The binder covers a patch of loops and neighbouring helices on a TlpA family protein disulfide reductase. The loops present aromatic rings and open backbone, while the helices mix prolines and other nonpolar side chains with an arginine and glutamates.

The target sequence is: MLHNLKARYWPFFAIAMLLALPAACNGETAQDFEVELFDGGRFSLSEQYTDNVVVVNFWYPSCPPCREEMPEFQRAWEELEEEPVRFLGLFVPRGFDTENTAREFVAELGLTFDFGTDHREAIATAYGIEFYPTTWFIDRGGKVAATFVSAMDAQRITEIVQGLQ

The binder is a nanobody, and it starts as: QLQLVESGGGLVQPGGSLRLSCEASGFTFGINVMGWYRQAPGKQRELVAFIFTDGGALYADSVKGRFTISRDNAKNTVYLQMNSLRPEDTAIYYCAALIWRGFREEMYWGKGTPVTVSS

In silico complex, binder last:
Amino acid sequence: MLHNLKARYWPFFAIAMLLALPAACNGETAQDFEVELFDGGRFSLSEQYTDNVVVVNFWYPSCPPCREEMPEFQRAWEELEEEPVRFLGLFVPRGFDTENTAREFVAELGLTFDFGTDHREAIATAYGIEFYPTTWFIDRGGKVAATFVSAMDAQRITEIVQGLQ
Amino acid sequence: QLQLVESGGGLVQPGGSLRLSCEASGFTFGINVMGWYRQAPGKQRELVAFIFTDGGALYADSVKGRFTISRDNAKNTVYLQMNSLRPEDTAIYYCAALIWRGFREEMYWGKGTPVTVSS
Repeated sequence: MLHNLKARYWPFFAIAMLLALPAACNGETAQDFEVELFDGGRFSLSEQYTDNVVVVNFWYPSCPPCREEMPEFQRAWEELEEEPVRFLGLFVPRGFDTENTAREFVAELGLTFDFGTDHREAIATAYGIEFYPTTWFIDRGGKVAATFVSAMDAQRITEIVQGLQ
Repeated sequence: QLQLVESGGGLVQPGGSLRLSCEASGFTFGINVMGWYRQAPGKQRELVAFIFTDGGALYADSVKGRFTISRDNAKNTVYLQMNSLRPEDTAIYYCAALIWRGFREEMYWGKGTPVTVSS
């Protein structure tokens, strides 16, 4: 009867979640990770936040609000790319998508910042990502400065990054 | 009842064409994404193509250039035009609909329509 059934359902929300839990902008250091970029390079979070504000966006192509916001991220990137900032679009394999559809999406929309795959949703799981899109803003030194659950526009993205410079 | 009903499958020779249709009924709010998956015997189900309400479409590499997805939003119907069919396209083809409700996606599936590509 007990052949590895404990992995069938993960206990979630054993934490006492009352209605007044404040936003997660408490300055904790972001958990480190490393990914291979679509262009073949390597991205290490801790290496990047040493010198940059880092914007990490959790997304997938068949997510409609993710699709809606990506042109806004591109506009923000074009405004900020000469500043000490890195954008990373972390593709999480969900919905209809594979890495191939994510690569096609990036090409179709002409997105020019960095993208990589969150294999097996490992990073999203470690970050506690439950909703898409979710964007994390990480200051120099690796502190989590802001987290947003929903589509963002370019002006808001730019404002946050510039406030962290 | 929320239903996805596929039609248009069948037997076709290599190099031939088929057009699949899938009509969604019972949905009272818009369907954000419609698409097609397929499952060959002994294989996992795999994505074929999907399309947004605005007509943006994405394809698996294995079908790109041969298959075309389209949709008629007024009829809640998605189509898959399959050209230059190959034996490896043999599978049960499933219609799928993704509905975005607040923060969560909900995926609905049809019962599937078989496609056999064989001489």

Residues are numbered sequentially along each chain, not by an antibody scheme. Nothing here is measured in a lab: both the structures and the effects of the swaps are computed. Each round alters the baseline, meaning the best design so far, and is judged against it.

Round 1 is W100Y in CDR3, where the tryptophan rests against target Y60, C63, P64, P65 and Y132. Under this variant, interaction with the target is predicted to be essentially unaffected, so the baseline stays. The tyrosine keeps target C63, P64 and P65, loses Y60 and hydrogen bonds to the backbone of Y132. The full tryptophan ring appears dispensable.

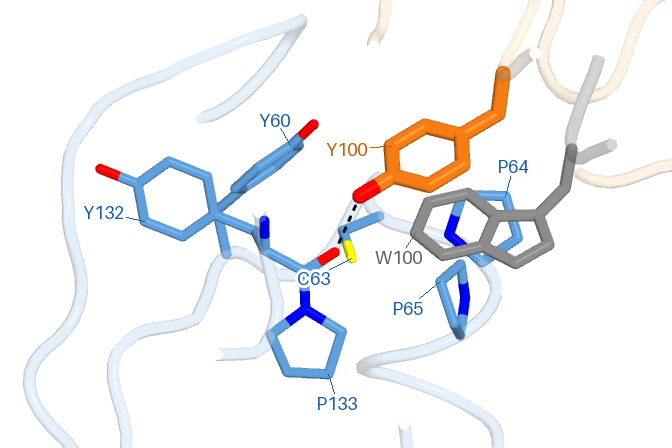
W100Y, with the old side chain in gray, the new one in orange and target Y60, C63, P64, P65, Y132 and P133 in blue. In every panel, a dashed line is a polar contact in that particular model; the text goes by what most predictions agree on, which may be fewer bonds.

Round 2 is A57R, at a CDR2 alanine that only grazes target E108. When you put it into the binder, predicted affinity falls, and the swap is dropped. The complex cannot be modelled reliably, so the cause is unclear, but a nearby glutamate is evidently not enough to make arginine useful here.

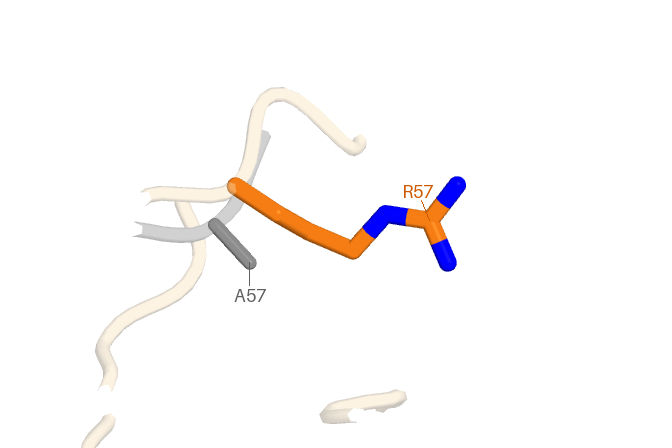
A57R, with no target residue close enough to be drawn.

Round 3 is L98W/F103Y, both in CDR3, where the leucine touches target F96 and the phenylalanine touches target F131. Against the target, the pair is predicted to perform worse than the baseline and is set aside. No dependable placement emerges. Tryptophan may crowd target F96, though the tyrosine's added hydroxyl could also be responsible.

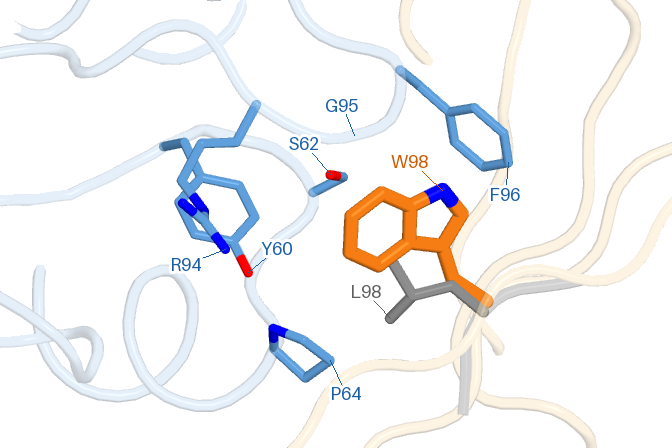
L98W among target Y60, S62, P64, R94, G95 and F96.

Round 4 is F52L, replacing a CDR2 ring that lies against target S62 and R67. Relative to the baseline, it makes the modelled interaction weaker, and F52 stays. The leucine's contacts are uncertain. A flat ring plausibly covers the arginine better than a smaller, branched side chain can.

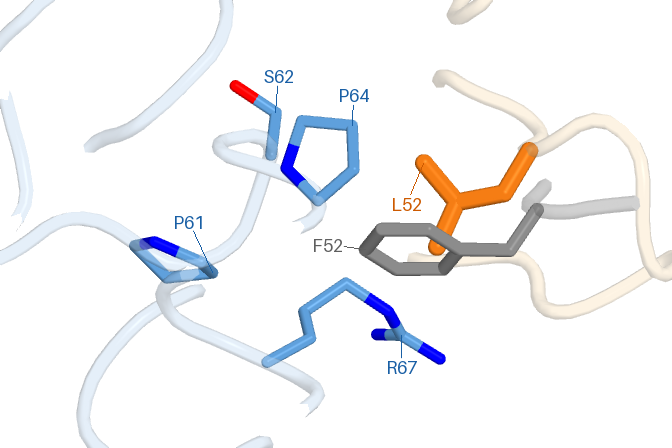
F52L beside target P61, S62, P64 and R67.

Round 5 is D54I/F103Y. Binder D54, in CDR2, forms a salt bridge with target R67, while binder F103 leans on target F131. Under this variant, interaction is expected to be disfavoured, and neither swap is kept. The binding geometry is unresolved. Isoleucine cannot form the salt bridge, but its effect is not separable from the tyrosine's.

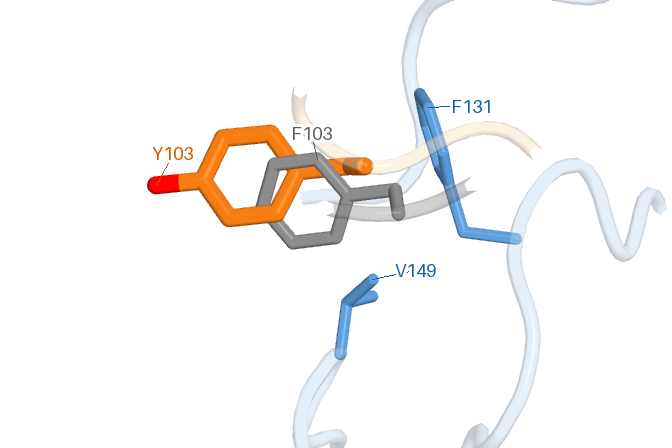
F103Y near target F131 and V149.

Round 6 is A57R/F103H, changing the alanine at the fringe of target E108 and the ring against target F131. With both in the binder, computed affinity falls and the baseline stands. There is no trustworthy structure to inspect. Since A57R is unfavourable alone, this says little about histidine.

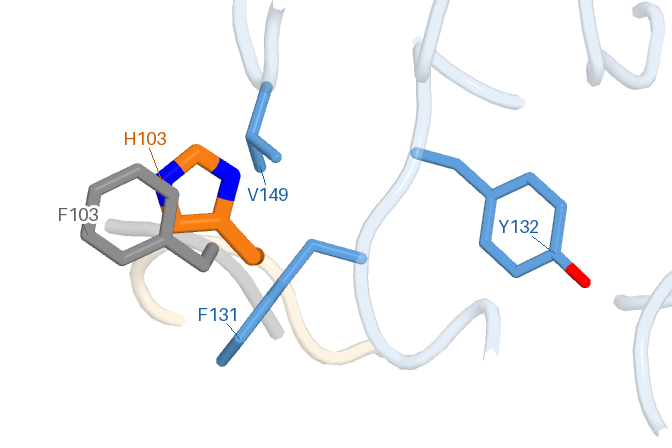
F103H near target F131, Y132 and V149.

Round 7 is F50L/Y59L in CDR2. Binder F50 sits against target S62, F96, D97 and T101, whereas binder Y59 has no consistent partner. The variant is predicted to perform worse than the baseline and is discarded. Its position on the target is uncertain. Shrinking the well-surrounded F50 is the likelier cause, although Y59 could help support the binder's own shape.

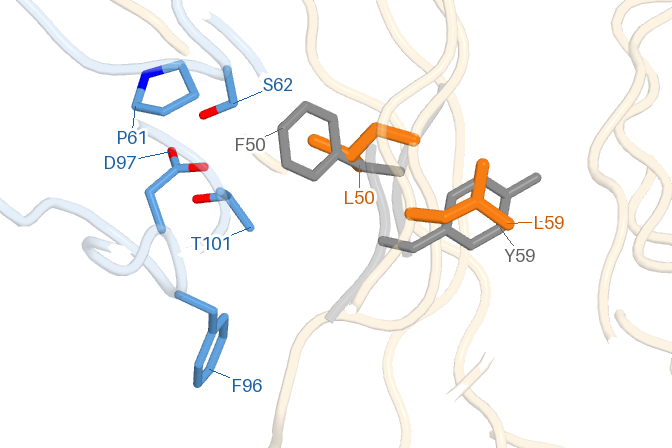
F50L/Y59L with target P61, S62, F96, D97 and T101.

Round 8 is F52Y, adding a hydroxyl to the ring that meets target S62 and R67. Relative to the baseline, this makes the predicted interaction weaker, so it is not adopted. New contacts cannot be assigned. With leucine also unfavourable, the site seems to prefer phenylalanine's shape, perhaps lacking room or a partner for a polar tip.

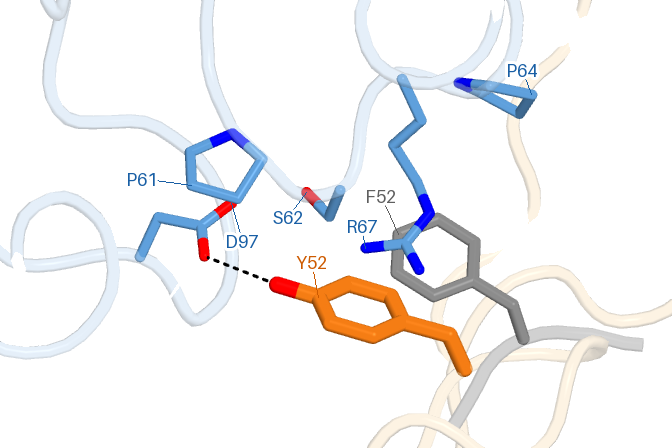
F52Y beside target P61, S62, P64, R67 and D97.

Round 9 is L58V/E105I. In CDR2, L58 touches target E104 and F105; in CDR3, E105 hydrogen bonds to target Y60 and forms a salt bridge with target R94. Under this variant, interaction is predicted to be disfavoured, and both swaps are left behind. The modelling settles on no clear arrangement. Valine's shorter reach, the loss of the glutamate's polar contacts, or both could account for it.

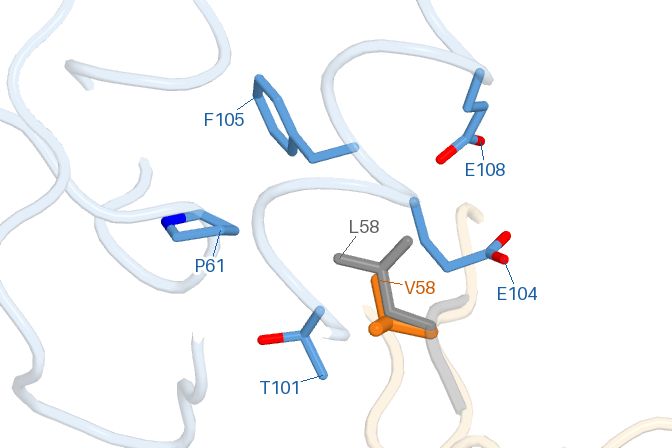
L58V laid onto the baseline's pose, with target P61, T101, E104, F105 and E108.

Round 10 is F50H, at the ring bordered by target S62, F96, D97 and T101. When you put histidine there, expected affinity falls, and F50 is retained. No reliable contacts can be read, but a smaller, more polar ring probably makes a poorer neighbour for target F96.

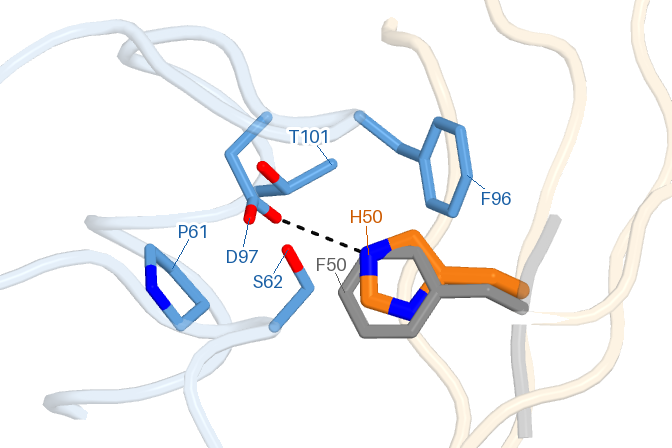
F50H among target P61, S62, F96, D97 and T101.

Round 11 is W100E/M107I in CDR3. The tryptophan spans target Y60, C63, P64, P65 and Y132, and the methionine covers target G95 and F96. In the prediction, the variant performs on par with the baseline, which remains in place.

Isoleucine preserves the methionine's contacts, while glutamate merely brushes target P64 and P65. Elsewhere, binder D61 gains a backbone hydrogen bond to target N100 and is no longer near the like charge of target E104, and binder E105 loses its salt bridge with target R94. Either these changes offset one another, or the tryptophan contributes less than its broad contact suggests.

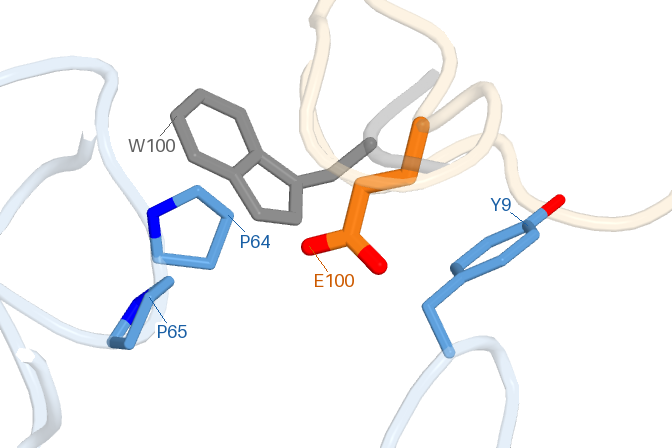
W100E, with the old binder laid onto the new pose, near target Y9, P64 and P65.

Round 12 is D54Y/M107Y, replacing the aspartate paired with target R67 and the methionine over target G95 and F96. Relative to the baseline, the pair weakens the computed interaction and is not carried forward. The complex is too uncertain to interpret. Lost charge pairing and crowding near target F96 are both possible causes.

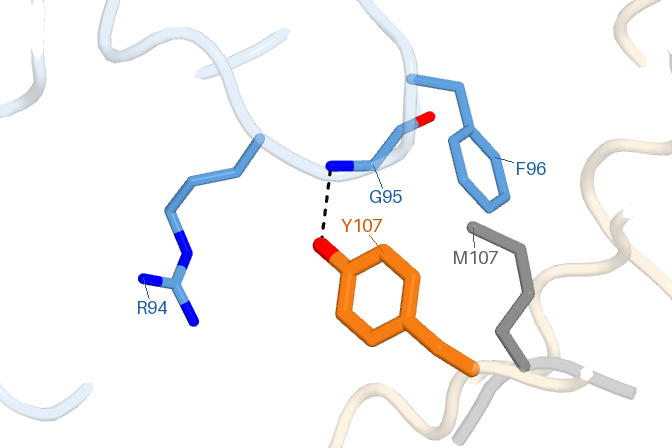
M107Y beside target R94, G95 and F96.

Round 13 is D54L, changing only the binder's salt-bridge partner for target R67. Under this variant, interaction is expected to be disfavoured, and D54 stays. Although no firm structure results, leucine is close to aspartate in shape and lacks its charge. That points to the salt bridge, in keeping with both earlier pairs that remove it.

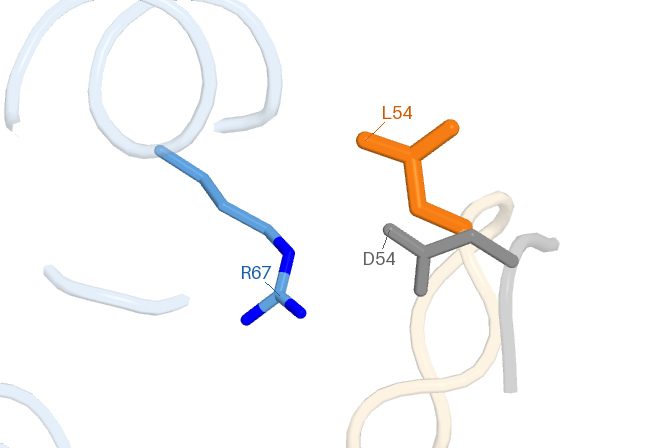
D54L laid onto the baseline's pose, next to target R67.

Round 14 is F103G, removing the CDR3 side chain that rests on target F131. When you put it into the binder, predicted affinity rises sharply, and this becomes the baseline. The glycine makes a backbone-to-backbone hydrogen bond with target Y132. Binder F52 also gains contact with target P61, and binder L58 with target T101. Glycine's small size and flexibility probably let the loop approach the target backbone in a way that a ring hinders.

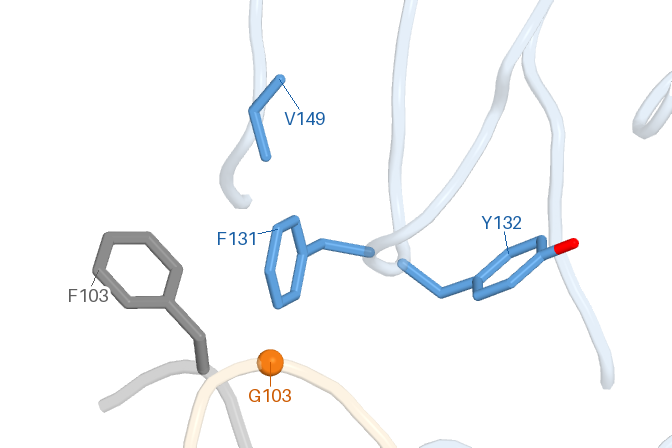
F103G with target F131, Y132 and V149.

Round 15 is N32D, at a CDR1 asparagine that touches target P64. Against the target, this variant is predicted to perform far better than the baseline, and N32D is carried forward with F103G. The aspartate touches the same proline, so the contacts do not explain the gain. A longer-range charge effect or a shift in the loop's preferred shape is conceivable.

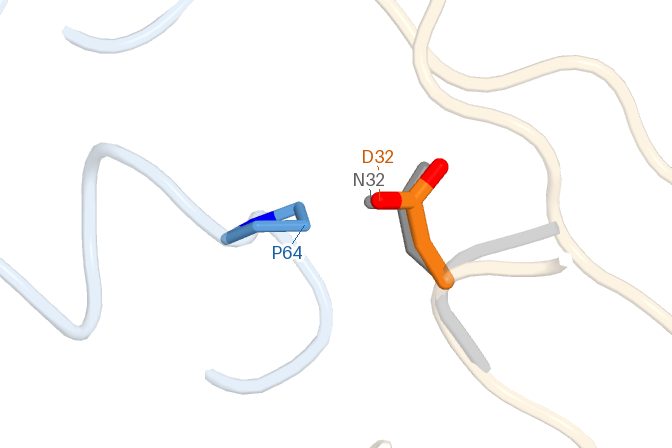
N32D next to target P64.

Round 16 is G56F/G102R. Binder G56, in CDR2, has only marginal contact with target R67, as does G102, in CDR3, with target F131. Relative to the baseline, the pair makes the modelled interaction stronger, and both swaps are kept. The phenylalanine lies against target R67, F105, E108 and L109, and binder F52 picks up target P64. The new arginine still only skims target F131. Added nonpolar packing is the more visible explanation, but neither swap is tested alone.

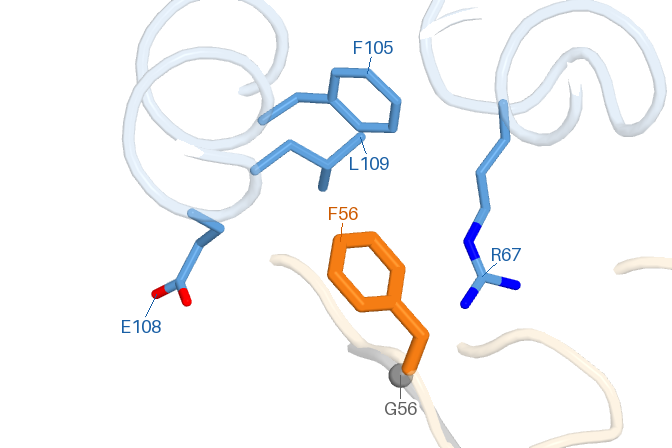
G56F with target R67, F105, E108 and L109.

Round 17 is L58K, at the CDR2 leucine that now contacts target T101, E104 and F105. Under this variant, interaction is predicted to be strongly disfavoured, and the leucine stays. Lysine still touches target E104 and forms salt bridges with E104 and E108, but gives up T101 and F105. Binder Y37 also loses its hydrogen bond to the backbone of target F96, binder F56 loses target E108, and binder L98 loses target S62. The new charge pairs apparently cannot repay the lost packing and the wider disturbance.

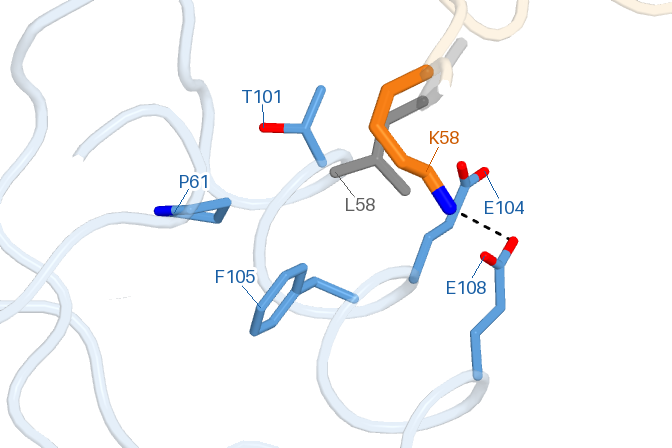
L58K among target P61, T101, E104, F105 and E108.

The best design overall is N32D/G56F/G102R/F103G, which ranks far above the start and has a confidently predicted interface.

Its sequence is: QLQLVESGGGLVQPGGSLRLSCEASGFTFGIDVMGWYRQAPGKQRELVAFIFTDGFALYADSVKGRFTISRDNAKNTVYLQMNSLRPEDTAIYYCAALIWRRGREEMYWGKGTPVTVSS

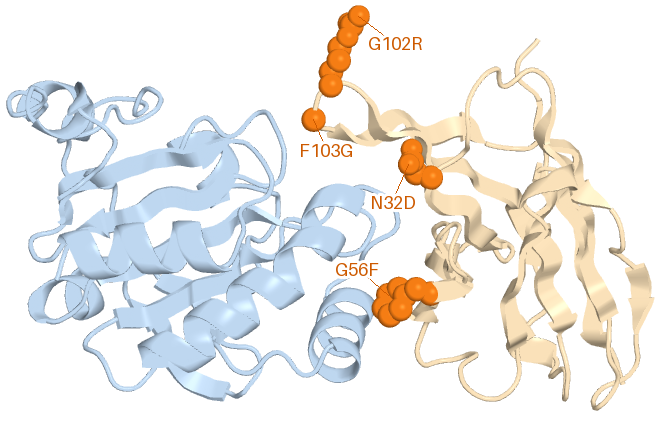
The whole final complex, with the target in pale blue, the binder in pale orange and the side chains that differ from the start as orange spheres.

The predictions favour a binder that surrounds target F96 with nonpolar side chains. Here these are V33, Y37, L47, F50, A96, L98 and M107, with framework Y37 also hydrogen bonding to the backbone of target G95 and F96. In CDR2, they favour phenylalanine at 50 and 52, aspartate at 54 opposite target R67, and leucine at 58 against the target helix. Phenylalanine at 56 extends that packing, though its benefit is seen only together with R102.

The largest predicted gains come from glycine at binder position 103, which meets the backbone of target Y132, and aspartate at 32, whose role is unexplained. Binder position 100 is comparatively tolerant, accepting tyrosine or, alongside M107I, glutamate. The swaps to avoid are histidine at 50, leucine or tyrosine at 52, a nonpolar residue at 54, arginine at 57 and lysine at 58, even though the target's glutamates seem to invite a positive charge. Larger rings at binder positions 98 and 107, and isoleucine at 105, are also suspect, but that evidence comes only from paired swaps.